The target is a VapC family toxin of a type II toxin-antitoxin system from Eggerthellaceae.

Target sequence: MIVLDSNAAINIVKNTDEGKALQALILDNEEVIAPDLFVYEVSNIVRNYIQFKNTDIKTAMDFGRNACGLVDGFVNCEDMWDEVTAEAVHNQHSSYDIFYFVLARRNNATLFTLDKKLQEICVKNKVNCVYLDEEF

Starting binder sequence: KIIIKLPNGETKEFDADDLDGKPVPIEVEVELDDDDDDEPVRIRLAVLANANGKLRVAAANLPPGVQLRVAVDSDGDIIIEIEQ

Predicted starting complex, target first:
């Protein structure tokens, strides 16, 4: 089981070097889940591509559509907010990313993230996450 | 050719025809010394050449305290050491 973050999903869809590596790590029938926060983040990422990166609107919308399509099931953030808040304070980190960490821990899932700080939090707390070497 | 060196000293070999633009997925089972159960850990690796032509490795299910070292030997073989 995989917990997929929004930036990792976009990299997979855009076929970046990081995205190719992450996609190769996914087993053929492995379930991919995310907190429903993922959808809000994808929408904002797509908006940034259109407004600030001069990406063609159709292309940017396809990135978002295909990124959401990578997820088999979304989990309601309302069910986790209190545990997320406690862990965000404990790890001295913004709570948005901690939704992904908590979801991964609850499900014994592997967190797919490109955020090095979030990866370090996973390692410190013995939560499975991807490793990427330092110079992707 | 990709050669995986396991912590127990065993090696596993994988064919690697072309890494440019295409990751090579690898799955290995690793026995760790201080594990309370008898089950090996299954580690997933992805090996690719990045946009600069340099080798990069990504992993899933890498246990805490386990490290990867990547090298190319004199024959051009890719060596990935999994160290506890």
């Amino acid at each position: 089981m995989i917990v997929l973050d929004s930036n990792a999903a976009i990299n997979i869809v855009k076929n970046t070097d990081e995205g190719k590596a992450l996609q190769a790590l996914i087993l053929d029938n492995e379930e991919v889940i995310a907190p429903d926060l993922f959808v809000y983040e994808v929408s904002n990422i797509v908006r940034n591509y259109i407004q600030f990166k001069n990406t063609d609107i159709k292309t940017a919308m396809d990135f978002g559509r295909n990124a959401c399509g990578l997820v088999d099931g979304f989990v309601n953030c309302e069910d986790m907010w209190d545990e997320v808040t406690a862990e965000a304070v404990h790890n001295q980190h913004s709570s948005y990313d901690i939704f992904y960490f908590v979801l991964a821990r609850r499900n014994n899932a592997t967190l797919f993230t490109l955020d090095k700080k979030l990866q370090e939090i996973c390692v410190k707390n013995k939560v499975n996450c991807v490793y990427l070497d330092e110079e992707f | 050719k990709i050669i995986i060196k396991l912590p127990n000293g065993e090696t596993k070999e994988f064919d690697a025809d072309d890494l440019d633009g295409k990751p090579v997925p690898i799955e290995v089972e690793v026995e760790l010394d201080d594990d309370d159960d008898d089950e090996p850990v299954r580690i997933r690796l992805a090996v690719l050449a990045n946009a600069n032509g340099k080798l990069r490795v990504a992993a899933a299910n890498l246990p805490p305290g386990v490290q990867l070292r990547v090298a190319v030997d004199s024959d051009g073989d890719i060596i990935i050491e999994i160290e506890q």

All structures and effects on binding described here are computational predictions, and none is an experimental result.

The first variant has glutamate in place of the binder's Leu45 and is predicted to weaken binding greatly. Leu45 lies in the fourth strand and only grazes the target's Leu25, yet the variant has no reliable binding pose. Its neighbors on either side face the target, so Leu45 may point into the binder's own fold, where a charge would be costly. The starting design remains the parent sequence.

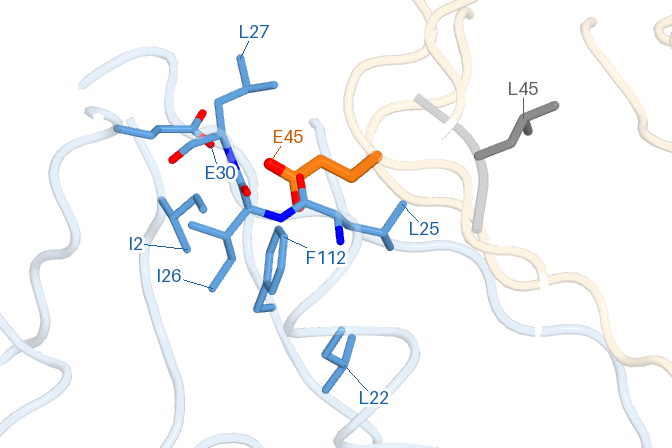
Glutamate in place of binder Leu45, overlaid on the parent's pose near target Leu25, Ile26 and Leu27, with the old side chain gray, the new one orange and target residues blue. Throughout, dashed lines are the polar contacts of just the one model drawn; some don't hold up in repeat predictions, and the text doesn't count them.

Isoleucine in place of Leu68, in the binder's sixth strand, leaves predicted binding essentially unchanged. Both side chains rest against the target's Tyr131, which suggests that either aliphatic shape suits this ring. A salt bridge from binder Arg56 to target Asp133 disappears at no evident cost. The replacement is not kept.

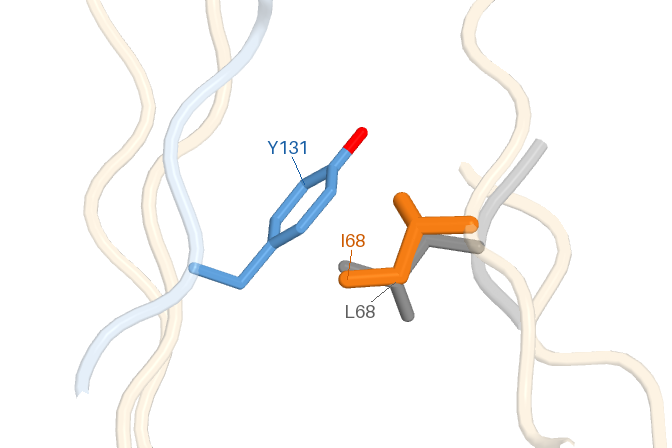
Isoleucine in place of binder Leu68, with target Tyr131.

A variant with proline in place of Arg44 and lysine in place of Ala46, both in the binder's fourth strand, underperforms severely in silico and is discarded. In the parent sequence, Arg44 hydrogen-bonds to the backbone of target Leu25, lies against Leu27 and pairs with Glu30, while Ala46 fits against target Ala21 and Leu25. The variant cannot be placed on the target with confidence. Proline could disrupt the strand and lysine could crowd a nonpolar helix face, but their effects cannot be separated.

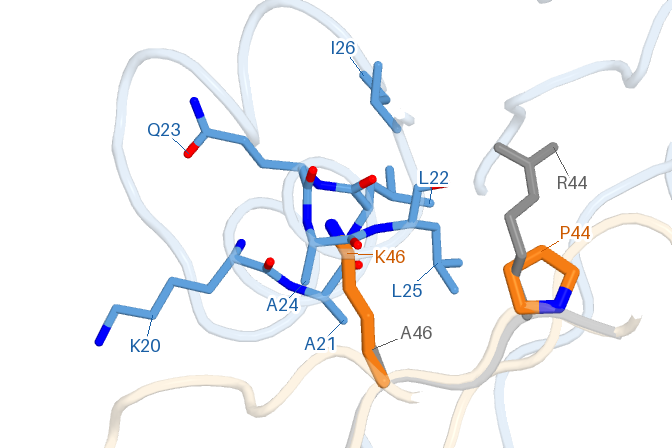
Proline in place of binder Arg44 and lysine in place of Ala46, overlaid on the parent's pose near target Ala21, Ala24 and Leu25.

With isoleucine in place of the binder's Leu32, predicted binding stays about the same. Neither residue makes lasting contact with the target from this loop position, and the parent sequence is retained.

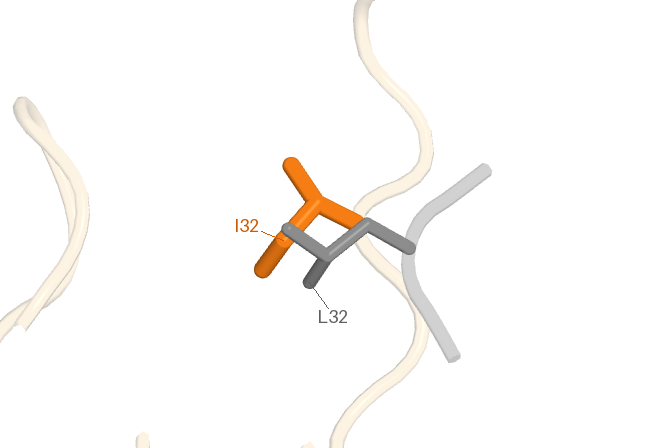
Isoleucine in place of binder Leu32, with no target residue near enough to show.

Serine in place of Ala51, in a binder loop, together with isoleucine in place of Arg56, in the fifth strand, is predicted to strengthen binding. The backbone hydrogen bond from position 51 to target Asp17 is lost, and the serine makes no steady contact. Arg56 lies along the target's tail, touching Asp133, Glu135 and Phe136 and forming salt bridges with the acidic residues, whereas Ile56 sits against Asp17, Glu18 and Leu132. Nearby, binder Lys54 gains a salt bridge to target Glu18, Leu55 meets target Phe136, and Leu48 shifts from Phe136 to target Lys20. A closer fit between the target's helix and strand may outweigh the lost charge pairs, although this variant alone cannot apportion the credit. It becomes the parent sequence.

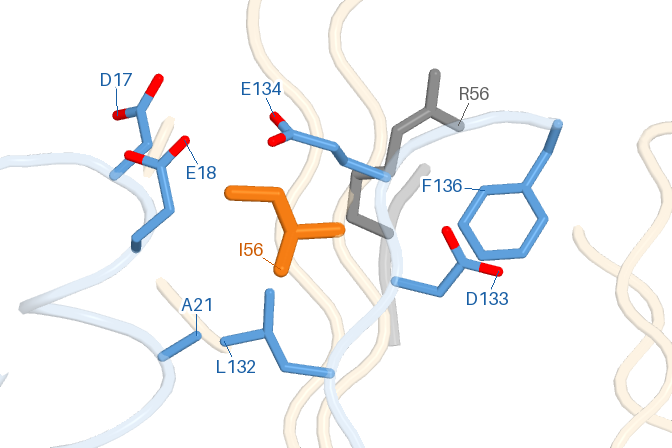
Isoleucine in place of binder Arg56, with target Asp17, Glu18, Leu132, Asp133 and Phe136.

Glutamine in place of the binder's Leu45 underperforms in silico and is dropped. Like leucine, it only brushes target Leu25, and a new backbone hydrogen bond between binder Leu55 and target Glu135 does not rescue it. These contacts do not explain the loss. Together with the glutamate result, it suggests that position 45 needs a hydrophobic residue to support the binder's fold.

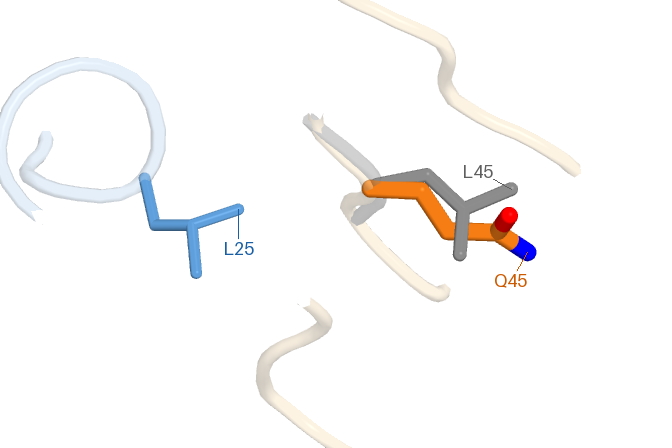
Glutamine in place of binder Leu45, with target Leu25.

Tryptophan in place of Ala58, in the binder's fifth strand, is predicted to weaken binding sharply. The alanine nestles against target Leu25 and Leu132, while the variant yields no dependable pose. There is probably too little room for an indole ring where this strand meets the target, and alanine stays.

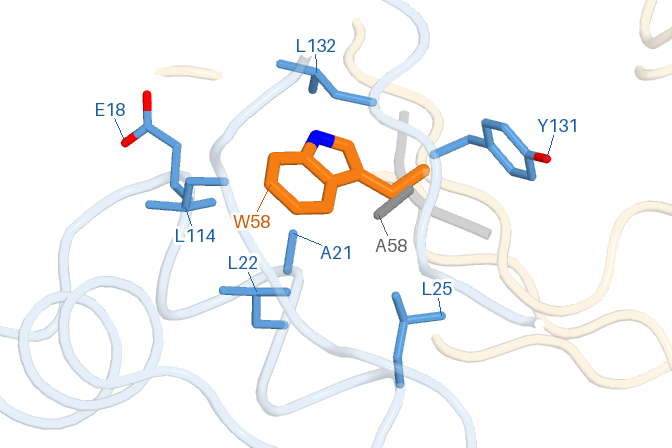
Tryptophan in place of binder Ala58, with target Ala21, Leu22, Leu25 and Leu132.

Further along the same strand, isoleucine in place of Ala60 outperforms the parent sequence in silico. The alanine scarcely reaches target Leu25, but isoleucine contacts Leu25, Thr110, Phe112 and Val130. It appears to fill a largely hydrophobic pocket that a methyl group leaves vacant, and its branched side chain is well suited to a strand. Although binder Ala58 loses its contact with Leu25, the replacement is carried forward.

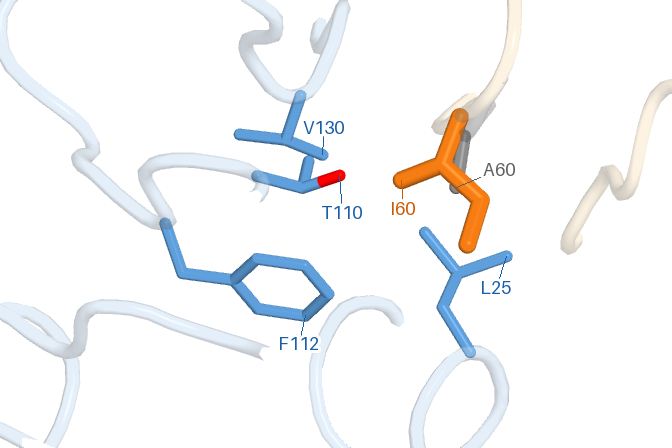
Isoleucine in place of binder Ala60, with target Leu25, Thr110, Phe112 and Val130.

Predicted binding weakens with alanine in place of the binder's Val57, also in the fifth strand. The backbone hydrogen bond to target Asp133 survives, but the side-chain contact with target Phe136 does not. Valine probably contributes both by covering that ring and by favoring the extended shape needed for strand pairing, and it is retained.

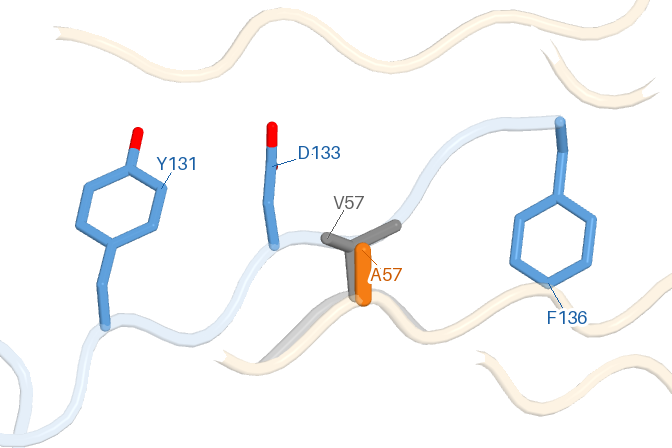
Alanine in place of binder Val57, with target Tyr131, Asp133 and Phe136.

Methionine in place of Lys1, at the binder's amino terminus, is predicted to strengthen binding. Neither residue has a steady contact with the target, so the interface offers no explanation. This variant becomes the parent sequence.

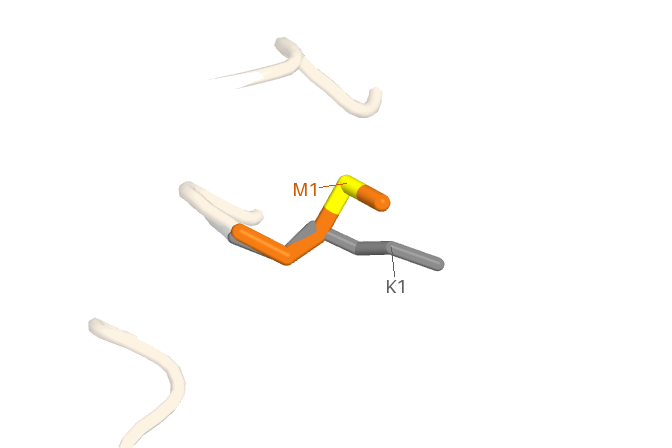
Methionine in place of binder Lys1, with no target residue near enough to show.

The combination of isoleucine in place of Leu48, in the binder's fourth strand, and arginine in place of Ile56 underperforms in silico. Position 48 keeps its contact with target Lys20 but exchanges Asp17 for Phe136. Arg56 leaves target Asp17, Glu18 and Leu132 for Asp133, Phe136 and the backbone of Glu135. Binder Ser51 gains hydrogen bonds to target Asp17, while binder Asn50 loses its own and Lys54 loses its salt bridge to target Glu18. Either replacement could be responsible, and neither is kept.

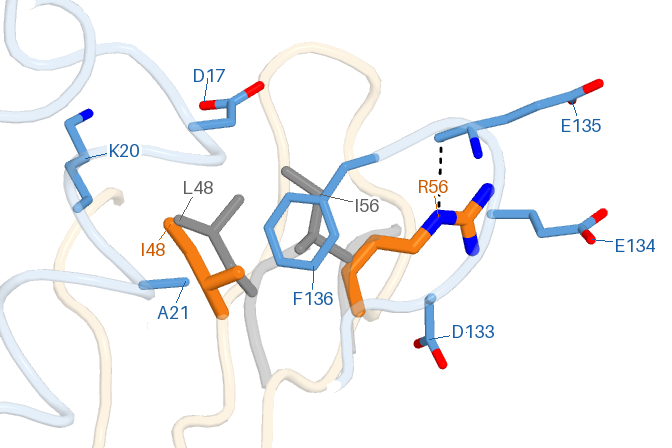
Isoleucine in place of binder Leu48 and arginine in place of Ile56, with target Asp17, Lys20, Asp133 and Phe136.

On its own, arginine in place of the binder's Ile56 is predicted to weaken binding. The arginine again turns to the target's tail, lying against Asp133, Glu135 and Phe136 and abandoning Asp17, Glu18 and Leu132. Binder Leu48 also moves off target Lys20, and Asn50 loses its hydrogen bond to target Asp17. This comparison isolates position 56 and suggests that compact packing against Leu132 and the helix is worth more than a positive charge near the acidic tail. Isoleucine stays.

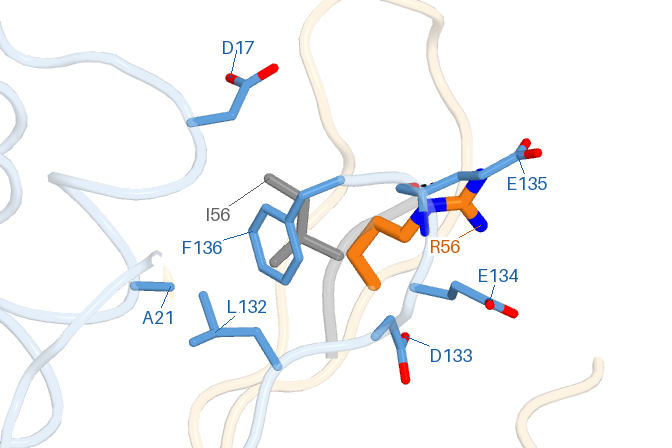
Arginine in place of binder Ile56, with target Asp17, Leu132, Asp133, Glu135 and Phe136.

Isoleucine in place of the binder's Leu68, now in the current parent sequence, makes no appreciable difference in silico. Contact with target Tyr131 is preserved as before, and leucine remains.

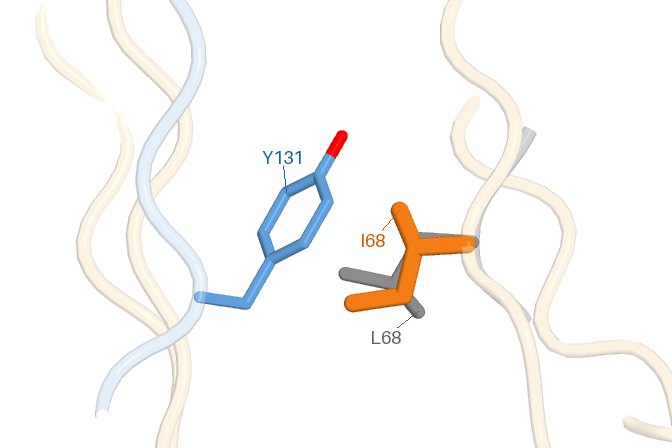
Isoleucine in place of binder Leu68, beside target Tyr131.

Predicted binding is much the same with glutamate in place of the binder's Asp37. The replacement preserves the charge at a loop position that does not engage the target with either residue, and it is not adopted.

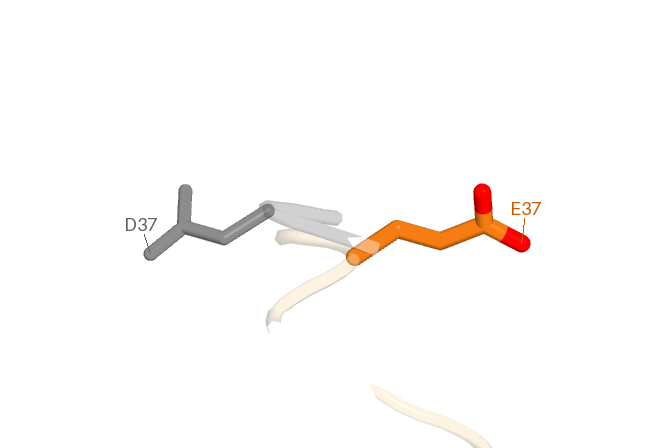
Glutamate in place of binder Asp37, with no target residue near enough to show.

Glutamine in place of the binder's Leu48 is predicted to weaken binding. Leucine lies against target Asp17 and Lys20, whereas glutamine hydrogen-bonds to the side chain and backbone of Asp17 and loses Lys20. The new bonds may do little more than replace bonds to water, while leucine can cover the nonpolar portions of these charged residues. The parent sequence stands.

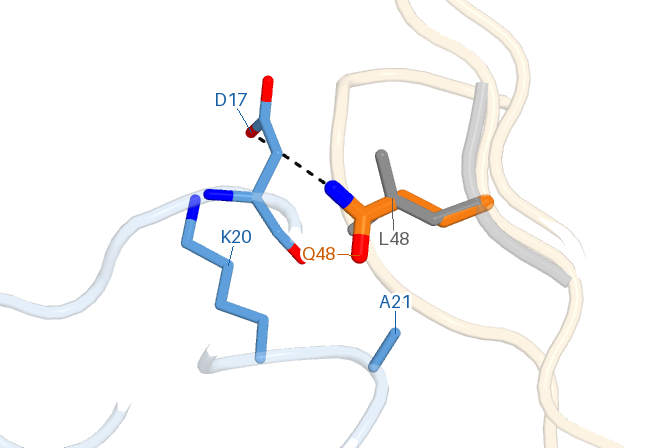
Glutamine in place of binder Leu48, with target Asp17, Lys20 and Ala21.

A variant with isoleucine in place of Val24, in the binder's third strand, and arginine in place of Ile56 underperforms in silico and is set aside. Position 24 makes no lasting target contact with either residue. Arg56 once more trades target Asp17, Glu18 and Leu132 for the tail, with the same neighboring shifts seen when it is introduced alone. The arginine is therefore the likely cause, and the effect of Ile24 is unresolved.

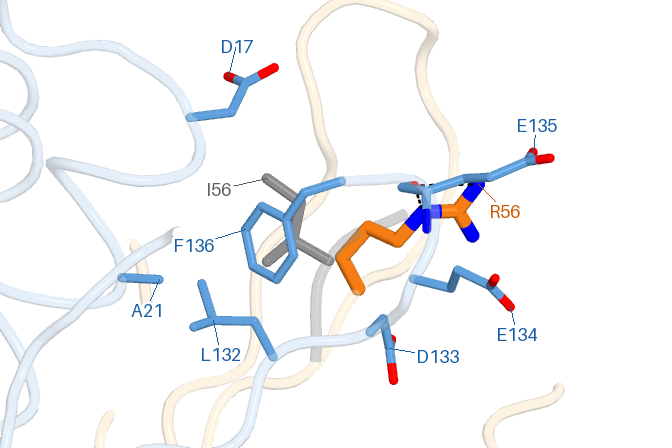
Arginine in place of binder Ile56, with target Asp17, Leu132 and the tail from Asp133 to Phe136.

The best design carries Met1, Ser51, Ile56 and Ile60. It far outperforms the starting design in silico, and its interface is predicted with confidence.

Final binder sequence: MIIIKLPNGETKEFDADDLDGKPVPIEVEVELDDDDDDEPVRIRLAVLANSNGKLIVAAINLPPGVQLRVAVDSDGDIIIEIEQ

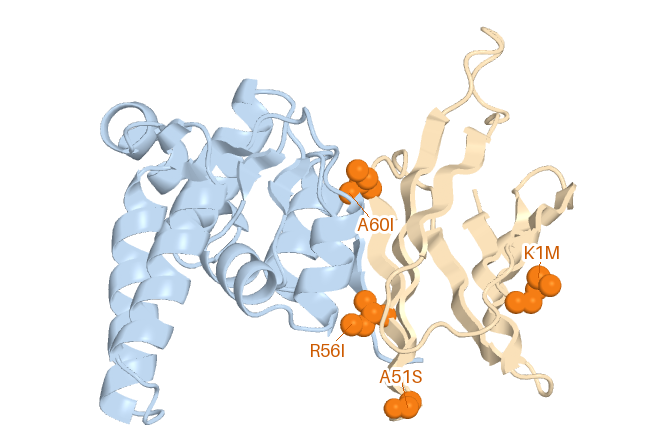
The final complex, with the target pale blue, the binder pale orange and side chains that differ from the start shown as orange spheres.

The predictions favor a binder that pairs a strand with the target's edge, as the backbones of Val57 and Ala59 do with target Asp133 and Tyr131, and carries nonpolar side chains sized to each site. Isoleucine suits binder position 60, against target Thr110, Phe112 and Val130, and position 56, between target Leu132 and the helix at Asp17 and Glu18. Position 58 favors a small residue, and position 57 favors valine over alanine beside target Phe136. Leucine or isoleucine at position 68 covers target Tyr131.

Along the target's helix, the predictions favor leucine at binder position 48 and retention of Arg44 and Ala46, which are tested only together. Binder Asn50 and Lys54 supply polar contacts to target Asp17, Glu18 and Glu134, though their value is untested. The replacements to avoid are a bulky ring at position 58, arginine at 56, glutamine at 48, proline at 44 combined with lysine at 46, and polar or charged residues at 45, even though that position hardly meets the target.